# Mutations in a minibinder against a Runella response regulator

The target was a response regulator from Runella, possibly a single domain of it.

Target sequence: MKNEKVNIFYIDDDADDRMLFEEALAEVDKSIALTALEDADELLYILDNPPPVPYLIFVDLNMPRKNGYQLLKEIKSNQSFRRFPVLILTTSAEEEAIENARLLGANAFITKPSNFASLKAILNKCLKLDWNIASPHGFVIGAN

Starting binder sequence: MRIRSRRELEELIRLRVIIRAEFLLALKQLRRDRREGRNANESERRLARYFRIFQELKRILKRRFGRRDIREARRRFARQ

A model of the two together, with the target as the first chain:
Amino acid sequence: MKNEKVNIFYIDDDADDRMLFEEALAEVDKSIALTALEDADELLYILDNPPPVPYLIFVDLNMPRKNGYQLLKEIKSNQSFRRFPVLILTTSAEEEAIENARLLGANAFITKPSNFASLKAILNKCLKLDWNIASPHGFVIGAN
Amino acid sequence: MRIRSRRELEELIRLRVIIRAEFLLALKQLRRDRREGRNANESERRLARYFRIFQELKRILKRRFGRRDIREARRRFARQ
């Protein structure tokens, strides 16, 4: 039997945010593989050419060329990709951003937390939730 | 972009690099303290401080400068 690794995808054009996410994820569970990308089209290529296959996809909204809303829409409108849970992780906390993400089919909305401990707590919570259940949690996931 | 604005941008990028390094050092110390069973409260406080400063610098950069200018300045700094 193969011991399959859990793969987390994170798309954010900010290298510092990718570094922070990677460090936090490593503290939560070092066995989890991370695919951190800066470009939405690179993600779509990988999804169309597995492996790796994502367990969860974290998407920042504020990206150049193809933003997180456009990426979210493309994932959720594709019959093969829409099964992947997509969690928005972004600096925005405005109701319009949250509602737009919900309408486009995001599985959760997370405002980037103000401290590292909160980032780890959010990642740990997301990894423990059952994403196969419709709305087992509130749409907005916060540190507190 | 004017020379004064370019200089200000480069100074903020330089500061952000320093704070990134301090954050990583604080994280390394926190991991060591936990592995060795020592009290980690000071390491956690330092980590929280640098994380907050790091995020504020990102916010200031994005508010004051265009994305292209920030990216170019980061590439120039990285080549040093």

All structures and binding outcomes described here are computed predictions, with no experimental measurement behind them.

## Candidate 1

Isoleucine in place of Leu27 (helix 1) and leucine in place of Phe51 (helix 2) lowered computed binding relative to the starting binder, the first baseline. Both original residues had packed against target Phe116, with Leu27 also reaching Glu23, and Phe51 reaching Leu20, Ser114 and Asn115. The candidate could not be placed reliably on the target, and neither mutation could be singled out.

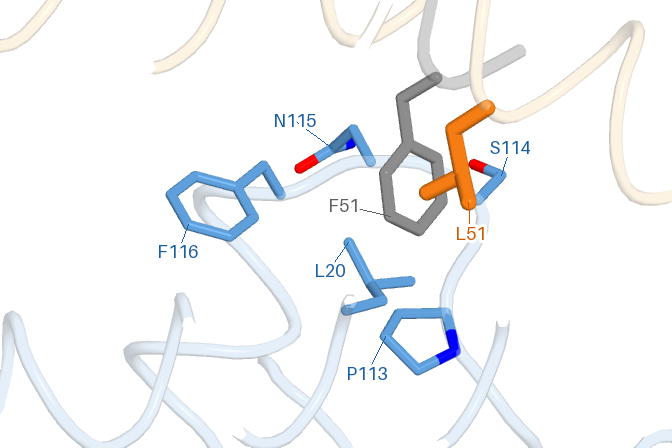
Leucine in place of Phe51 near target Leu20 and Phe116, with the old side chain gray, the new one orange and target residues blue. Dashes in these pictures mark polar contacts in a single prediction; some don't hold up in repeat predictions, and the text doesn't count them.

## Candidate 2

With tyrosine in place of Phe54 in helix 2, the modelled interaction got weaker. Phenylalanine had lain against target Asp16, Met19 and Leu20. Tyrosine added a hydrogen bond to Asp16 but lost Met19. The new bond may not have repaid the cost of removing water from a hydroxyl group.

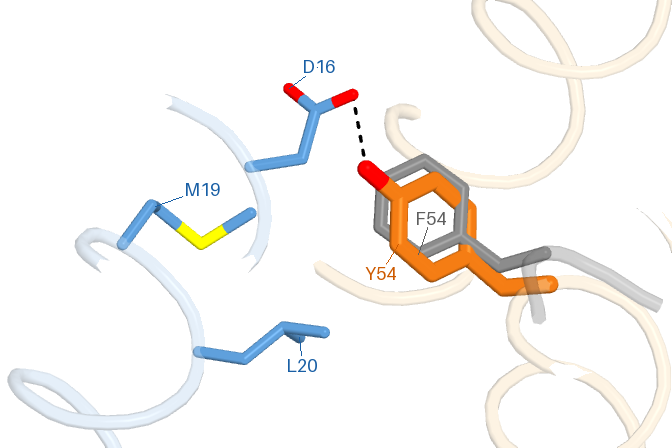
Tyrosine in place of Phe54, with target Asp16, Met19 and Leu20.

## Candidate 3

Tyrosine in place of Phe23 (helix 1), with glutamate in place of Leu47 (helix 2), was predicted to weaken binding greatly. Phe23 had covered target Met19, Leu20 and Phe116, and Leu47 had also rested on Phe116. No dependable bound structure emerged. Both mutations brought polar groups to a hydrophobic patch, a plausible cause.

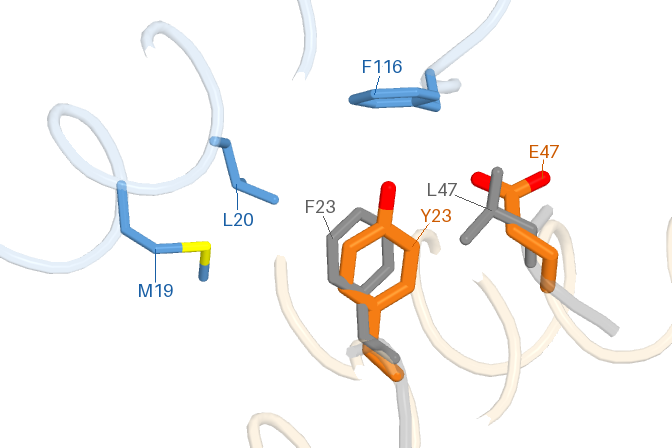
Tyrosine in place of Phe23 and glutamate in place of Leu47, with target Met19, Leu20 and Phe116.

## Candidate 4

Computed binding fell sharply with leucine in place of Phe51 and glutamine in place of Arg67. In helix 3, Arg67 had formed a salt bridge with target Asp13 and packed against Met63 and Pro64. Neutral glutamine cannot form that bridge, but the binding arrangement was uncertain, and altered packing at binder position 51 may also have mattered.

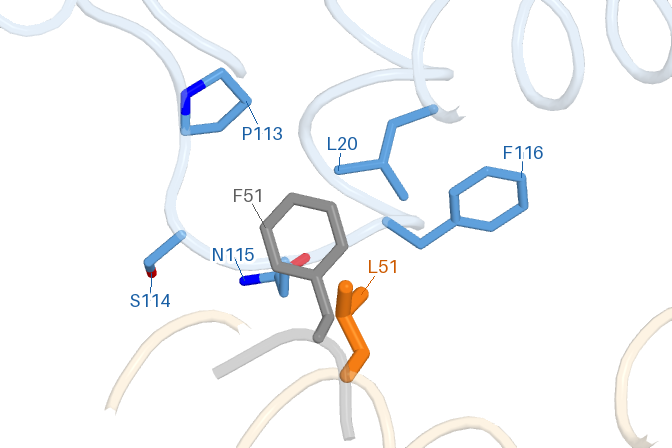
Leucine in place of Phe51, with target Leu20 and Pro113 through Phe116.

## Candidate 5

Serine in place of Phe51 left computed binding about the same, and the baseline was retained. The ring's packing gave way to a hydrogen bond with the backbone of target Phe116. Binder Gln55 gained contact with target Ser114, while binder Lys58 lost its salt bridge to Asp14. The new contacts apparently offset the losses, suggesting that this position did not require a ring.

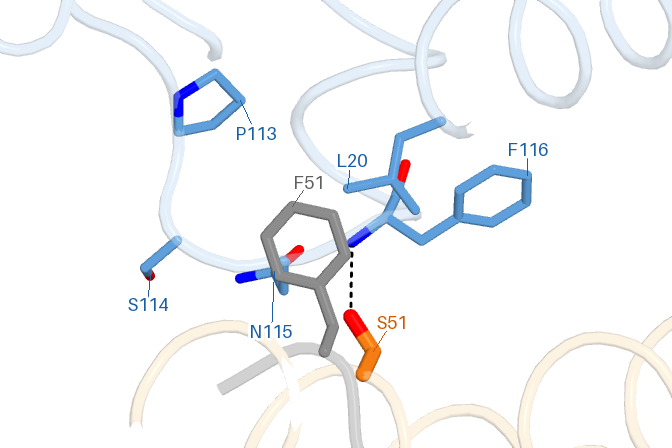
Serine in place of Phe51, with target Leu20, Ser114, Asn115 and Phe116.

## Candidate 6

Tyrosine in place of Phe23, this time alone, made the modelled interaction much weaker. A single added hydroxyl left the binder without a convincing placement, probably because the surface formed by target Met19, Leu20 and Phe116 accommodated it poorly. This mutation could have sufficed to explain candidate 3.

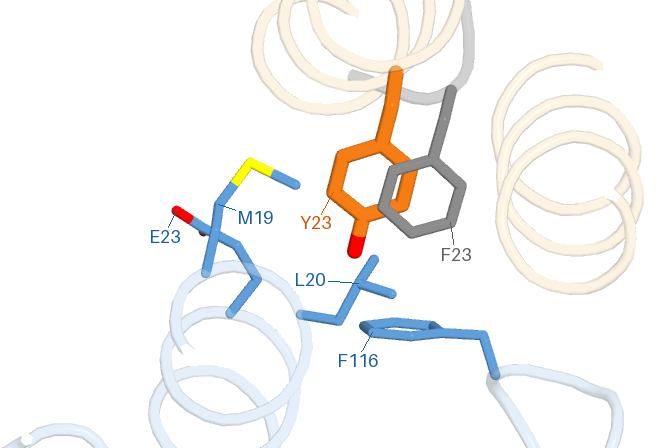
Tyrosine in place of Phe23, with target Met19, Leu20, Glu23 and Phe116.

## Candidate 7

Histidine in place of Arg16 (helix 1) and tyrosine in place of Lys58 (helix 2) drove computed binding far down. Arg16 had formed salt bridges with target Asp14 and Asp16, and Lys58 with Asp14 and Asp17. The complex was too uncertain to interpret, but removing both positive charges from this acidic cluster was a likely cause.

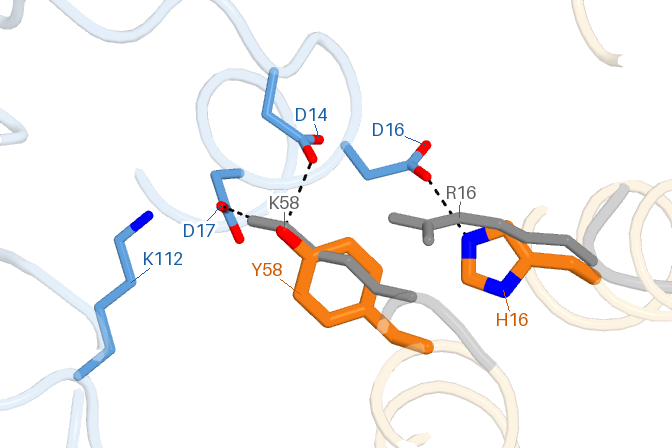
Histidine in place of Arg16 and tyrosine in place of Lys58, with target Asp14, Asp16, Asp17 and Lys112.

## Candidate 8

Tryptophan in place of Arg20 in helix 1 made little difference to the modelled interaction and was not kept. Arginine had paired with target Asp16 and leaned on Met19, whereas tryptophan spread across Met19, Leu20 and Glu23. Binder Arg34 also lost its salt bridge to target Glu27. Broader packing seemed to balance the lost charge pairs.

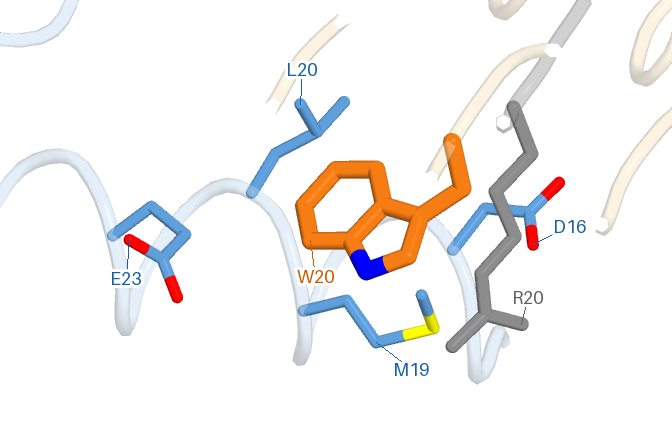
Tryptophan in place of Arg20, with target Asp16, Met19, Leu20 and Glu23.

## Candidate 9

Serine in place of Leu27 was predicted to weaken binding. Packing against target Glu23 and Phe116 was exchanged for a hydrogen bond to Glu23, and binder Arg31 lost its salt bridge to Glu27. Serine was probably too small and polar to replace the coverage leucine had provided.

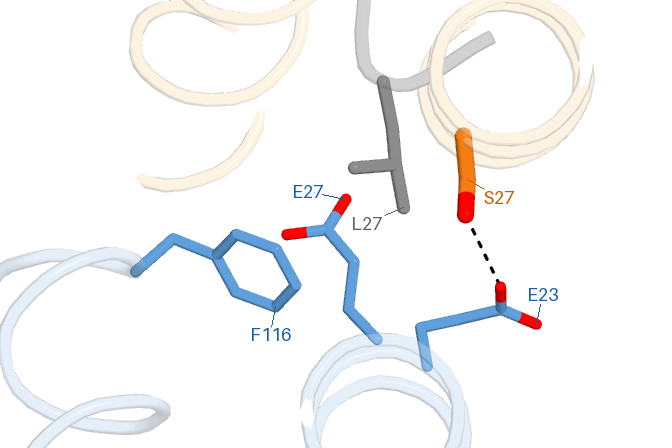
Serine in place of Leu27, with target Glu23, Glu27 and Phe116.

## Candidate 10

With lysine in place of Arg20, computed binding went up, and this candidate became the baseline. Lysine preserved the salt bridge to target Asp16 and the contact with Met19. It also packed against Asp16, as binder Arg16 ceased to do. So modest a rearrangement did not clearly explain the gain.

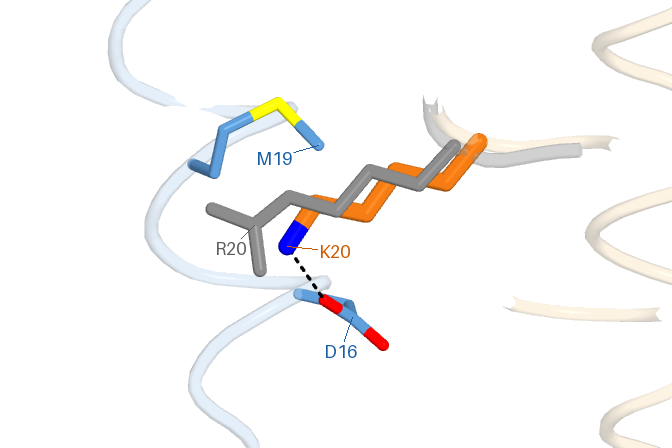
Lysine in place of Arg20, with target Asp16 and Met19.

## Candidate 11

The modelled interaction weakened with asparagine in place of Gln55 in helix 2. Glutamine had only grazed target Asp17, Leu20 and Pro113, while asparagine formed a hydrogen bond to the Ser114 backbone. These contacts did not account for the decline, although asparagine is generally less favorable in helices.

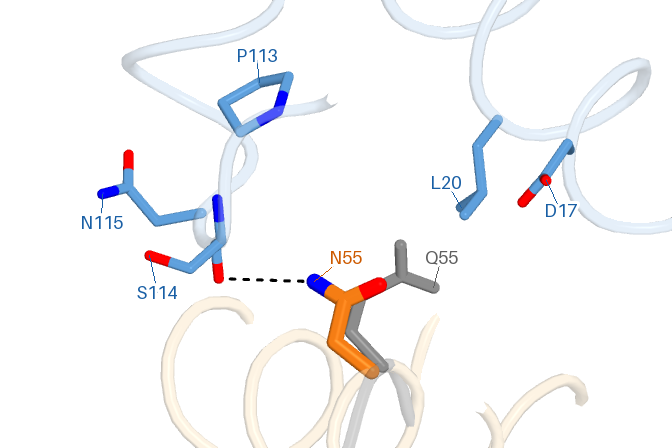
Asparagine in place of Gln55, with target Asp17, Leu20, Pro113 and Ser114.

## Candidate 12

Tyrosine in place of Phe54, combined with histidine in place of Gln55, reduced computed binding. Tyrosine kept the packing on target Asp16 and Leu20 and added a hydrogen bond to Asp17, and histidine settled against Ser114. Among other shifts, binder Leu27 lost contact with target Phe116. The result echoed candidate 2, but the two mutations could not be separated.

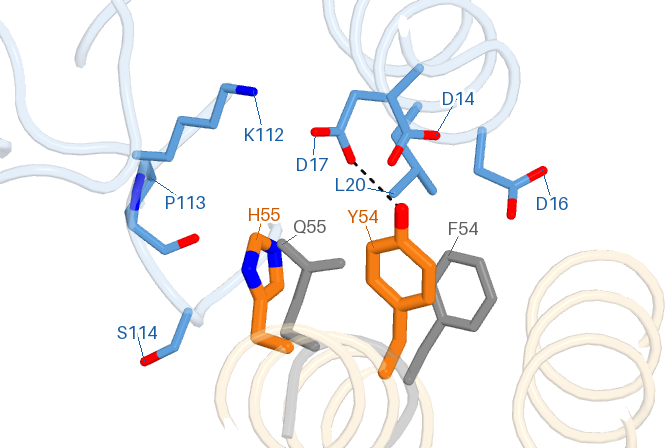
Tyrosine in place of Phe54 and histidine in place of Gln55, with target Asp16, Asp17, Leu20 and Ser114.

## Candidate 13

Methionine in place of Arg16 and arginine in place of Lys58 were predicted to strengthen binding, and both entered the baseline. Methionine gave up a salt bridge to target Asp16 and scarcely reached it. Arg58, however, bridged Asp16 as well as Asp14 and Asp17, and no longer showed lysine's close approach to the like-charged target Lys112. Binder Lys62 also paired with Asp14. Arginine's broad charged group may have suited the cluster, though neither mutation was tested alone.

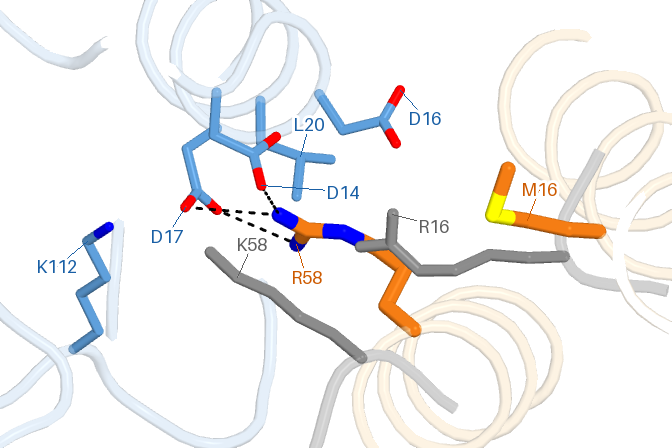
Methionine in place of Arg16 and arginine in place of Lys58, with target Asp14, Asp16, Asp17 and Lys112.

## Candidate 14

Arginine in place of both Lys20 and Phe23 caused a large drop in computed binding. Lys20 had paired with target Asp16, and Phe23 had packed on Leu20 and Phe116. No trustworthy complex was obtained. Since earlier designs had tolerated Arg20, the charge at binder position 23 was the likelier cause.

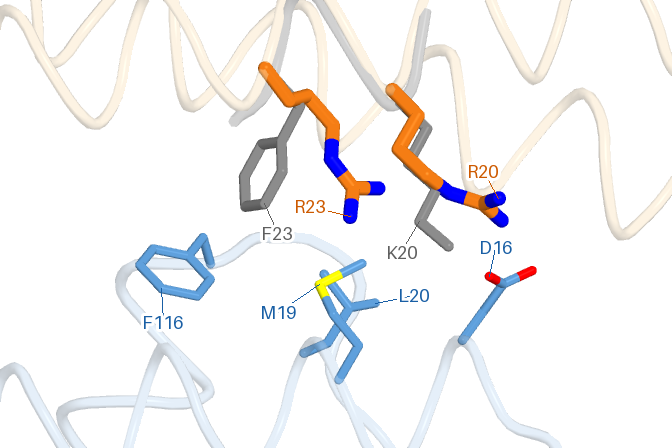
Arginine in place of Lys20 and Phe23, overlaid on the earlier design's pose, with target Asp16, Met19, Leu20 and Phe116.

## Candidate 15

With methionine in place of Arg31 (helix 1) and isoleucine in place of Leu47, computed binding went down. Isoleucine still packed on target Phe116. Methionine lost arginine's salt bridges to Glu23 and Glu27 and its hydrogen bond to the Glu23 backbone, and binder Arg34 also parted from Glu27. The lost charge pairing probably mattered most, although it was not isolated.

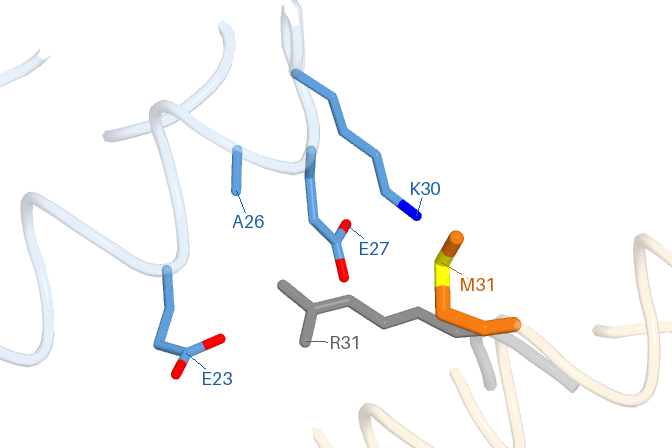
Methionine in place of Arg31, with target Glu23, Ala26, Glu27 and Lys30.

## Candidate 16

Tyrosine in place of Phe54 made the modelled interaction much weaker than that of the current baseline. This time it retained packing on target Asp16, Met19 and Leu20 while adding a hydrogen bond to Asp16. Lost contacts therefore offered no explanation, and a poorly tolerated hydroxyl remained the simplest inference.

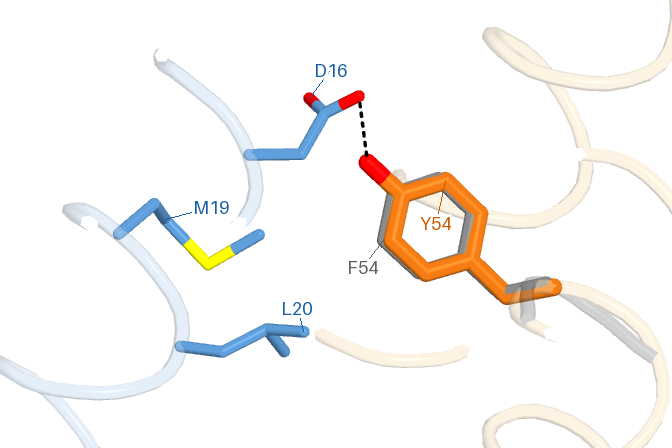
Tyrosine in place of Phe54, beside target Asp16, Met19 and Leu20.

## Candidate 17

Tryptophan in place of Phe51 and lysine in place of Arg58 were predicted to weaken binding substantially. Tryptophan kept the existing contacts, reached target Leu119 and formed a hydrogen bond to the Ser114 backbone. Lysine bridged target Asp14 and Asp17 but lost Asp16, which binder Met16 could not pair with. Either that loss or crowding by the larger ring may have been responsible.

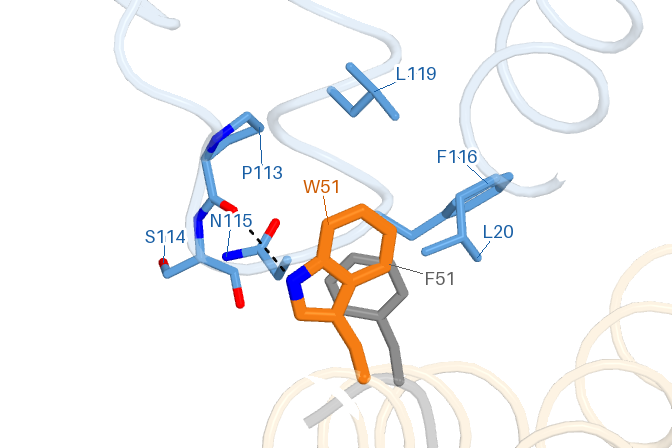
Tryptophan in place of Phe51, with target Leu20, Ser114, Phe116 and Leu119.

## Candidate 18

Computed binding declined with glutamine in place of Lys62 in helix 2. The salt bridge to target Asp14 dwindled to a marginal contact, and binder Arg67 lost its packing on target Pro64. Positive charge at this position appeared to be useful.

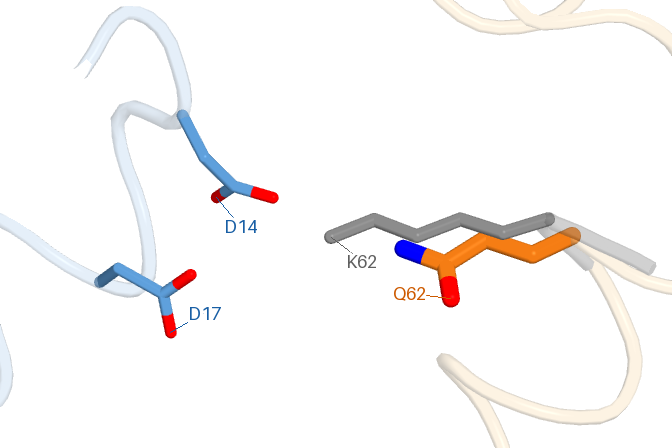
Glutamine in place of Lys62, with target Asp14 and Asp17.

## Candidate 19

Glutamate in place of Ala48 in helix 2 strengthened the modelled interaction, and the mutation was kept. Alanine had made no persistent target contact. Glutamate packed against target Asn115 and Phe116 and formed hydrogen bonds to the backbone of Phe116 and Ala117, although binder Leu27 lost contact with Phe116. Those target residues begin a helix, where exposed backbone NH groups would plausibly welcome a carboxylate.

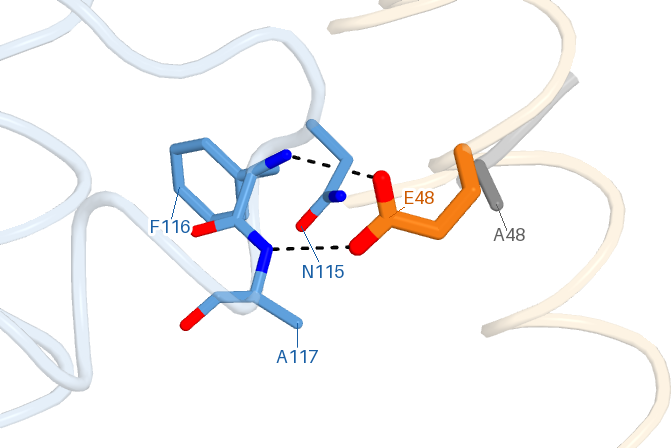
Glutamate in place of Ala48, with target Asn115, Phe116 and Ala117.

## Final design and target preferences

Candidate 19 was the best design, carrying Met16, Lys20, Glu48 and Arg58. Its computed binding was far stronger than that of the starting binder, and its interface was predicted with confidence.

Final binder sequence: MRIRSRRELEELIRLMVIIKAEFLLALKQLRRDRREGRNANESERRLERYFRIFQELRRILKRRFGRRDIREARRRFARQ

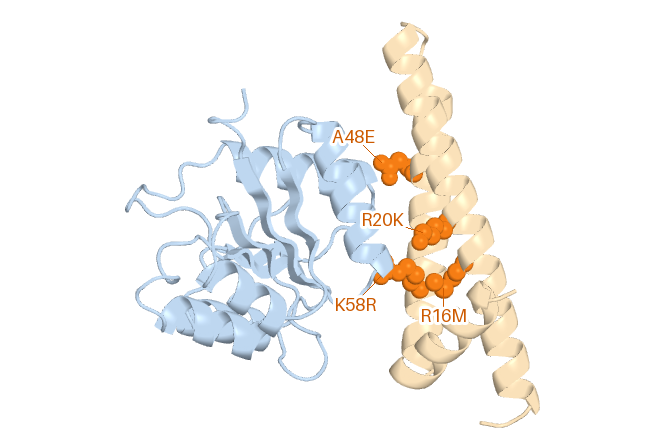
The final complex, with the target pale blue, the binder pale orange and side chains differing from the start as orange spheres.

The predictions favored hydrophobic coverage of target Leu20 and Phe116, supplied by binder Phe23, Leu47, Phe51 and Phe54, with leucine preferred to serine at position 27. Around this patch they favored positive charges: binder Lys20, Arg58 and Lys62 at target Asp14, Asp16 and Asp17, and binder Arg31 at target Glu23 and Glu27. Binder Arg34, Arg67 and Arg74 also formed salt bridges but were never mutated alone. An acidic side chain was favored at binder position 48, facing the backbone of target Phe116 and Ala117.

Binder positions 20 and 51 allowed some exchange between packing and polar contacts. The predictions argued against tyrosine at positions 23 and 54, asparagine at 55, and removing positive charge near the target's acidic residues without compensation. An added hydrogen bond did not by itself ensure stronger computed binding.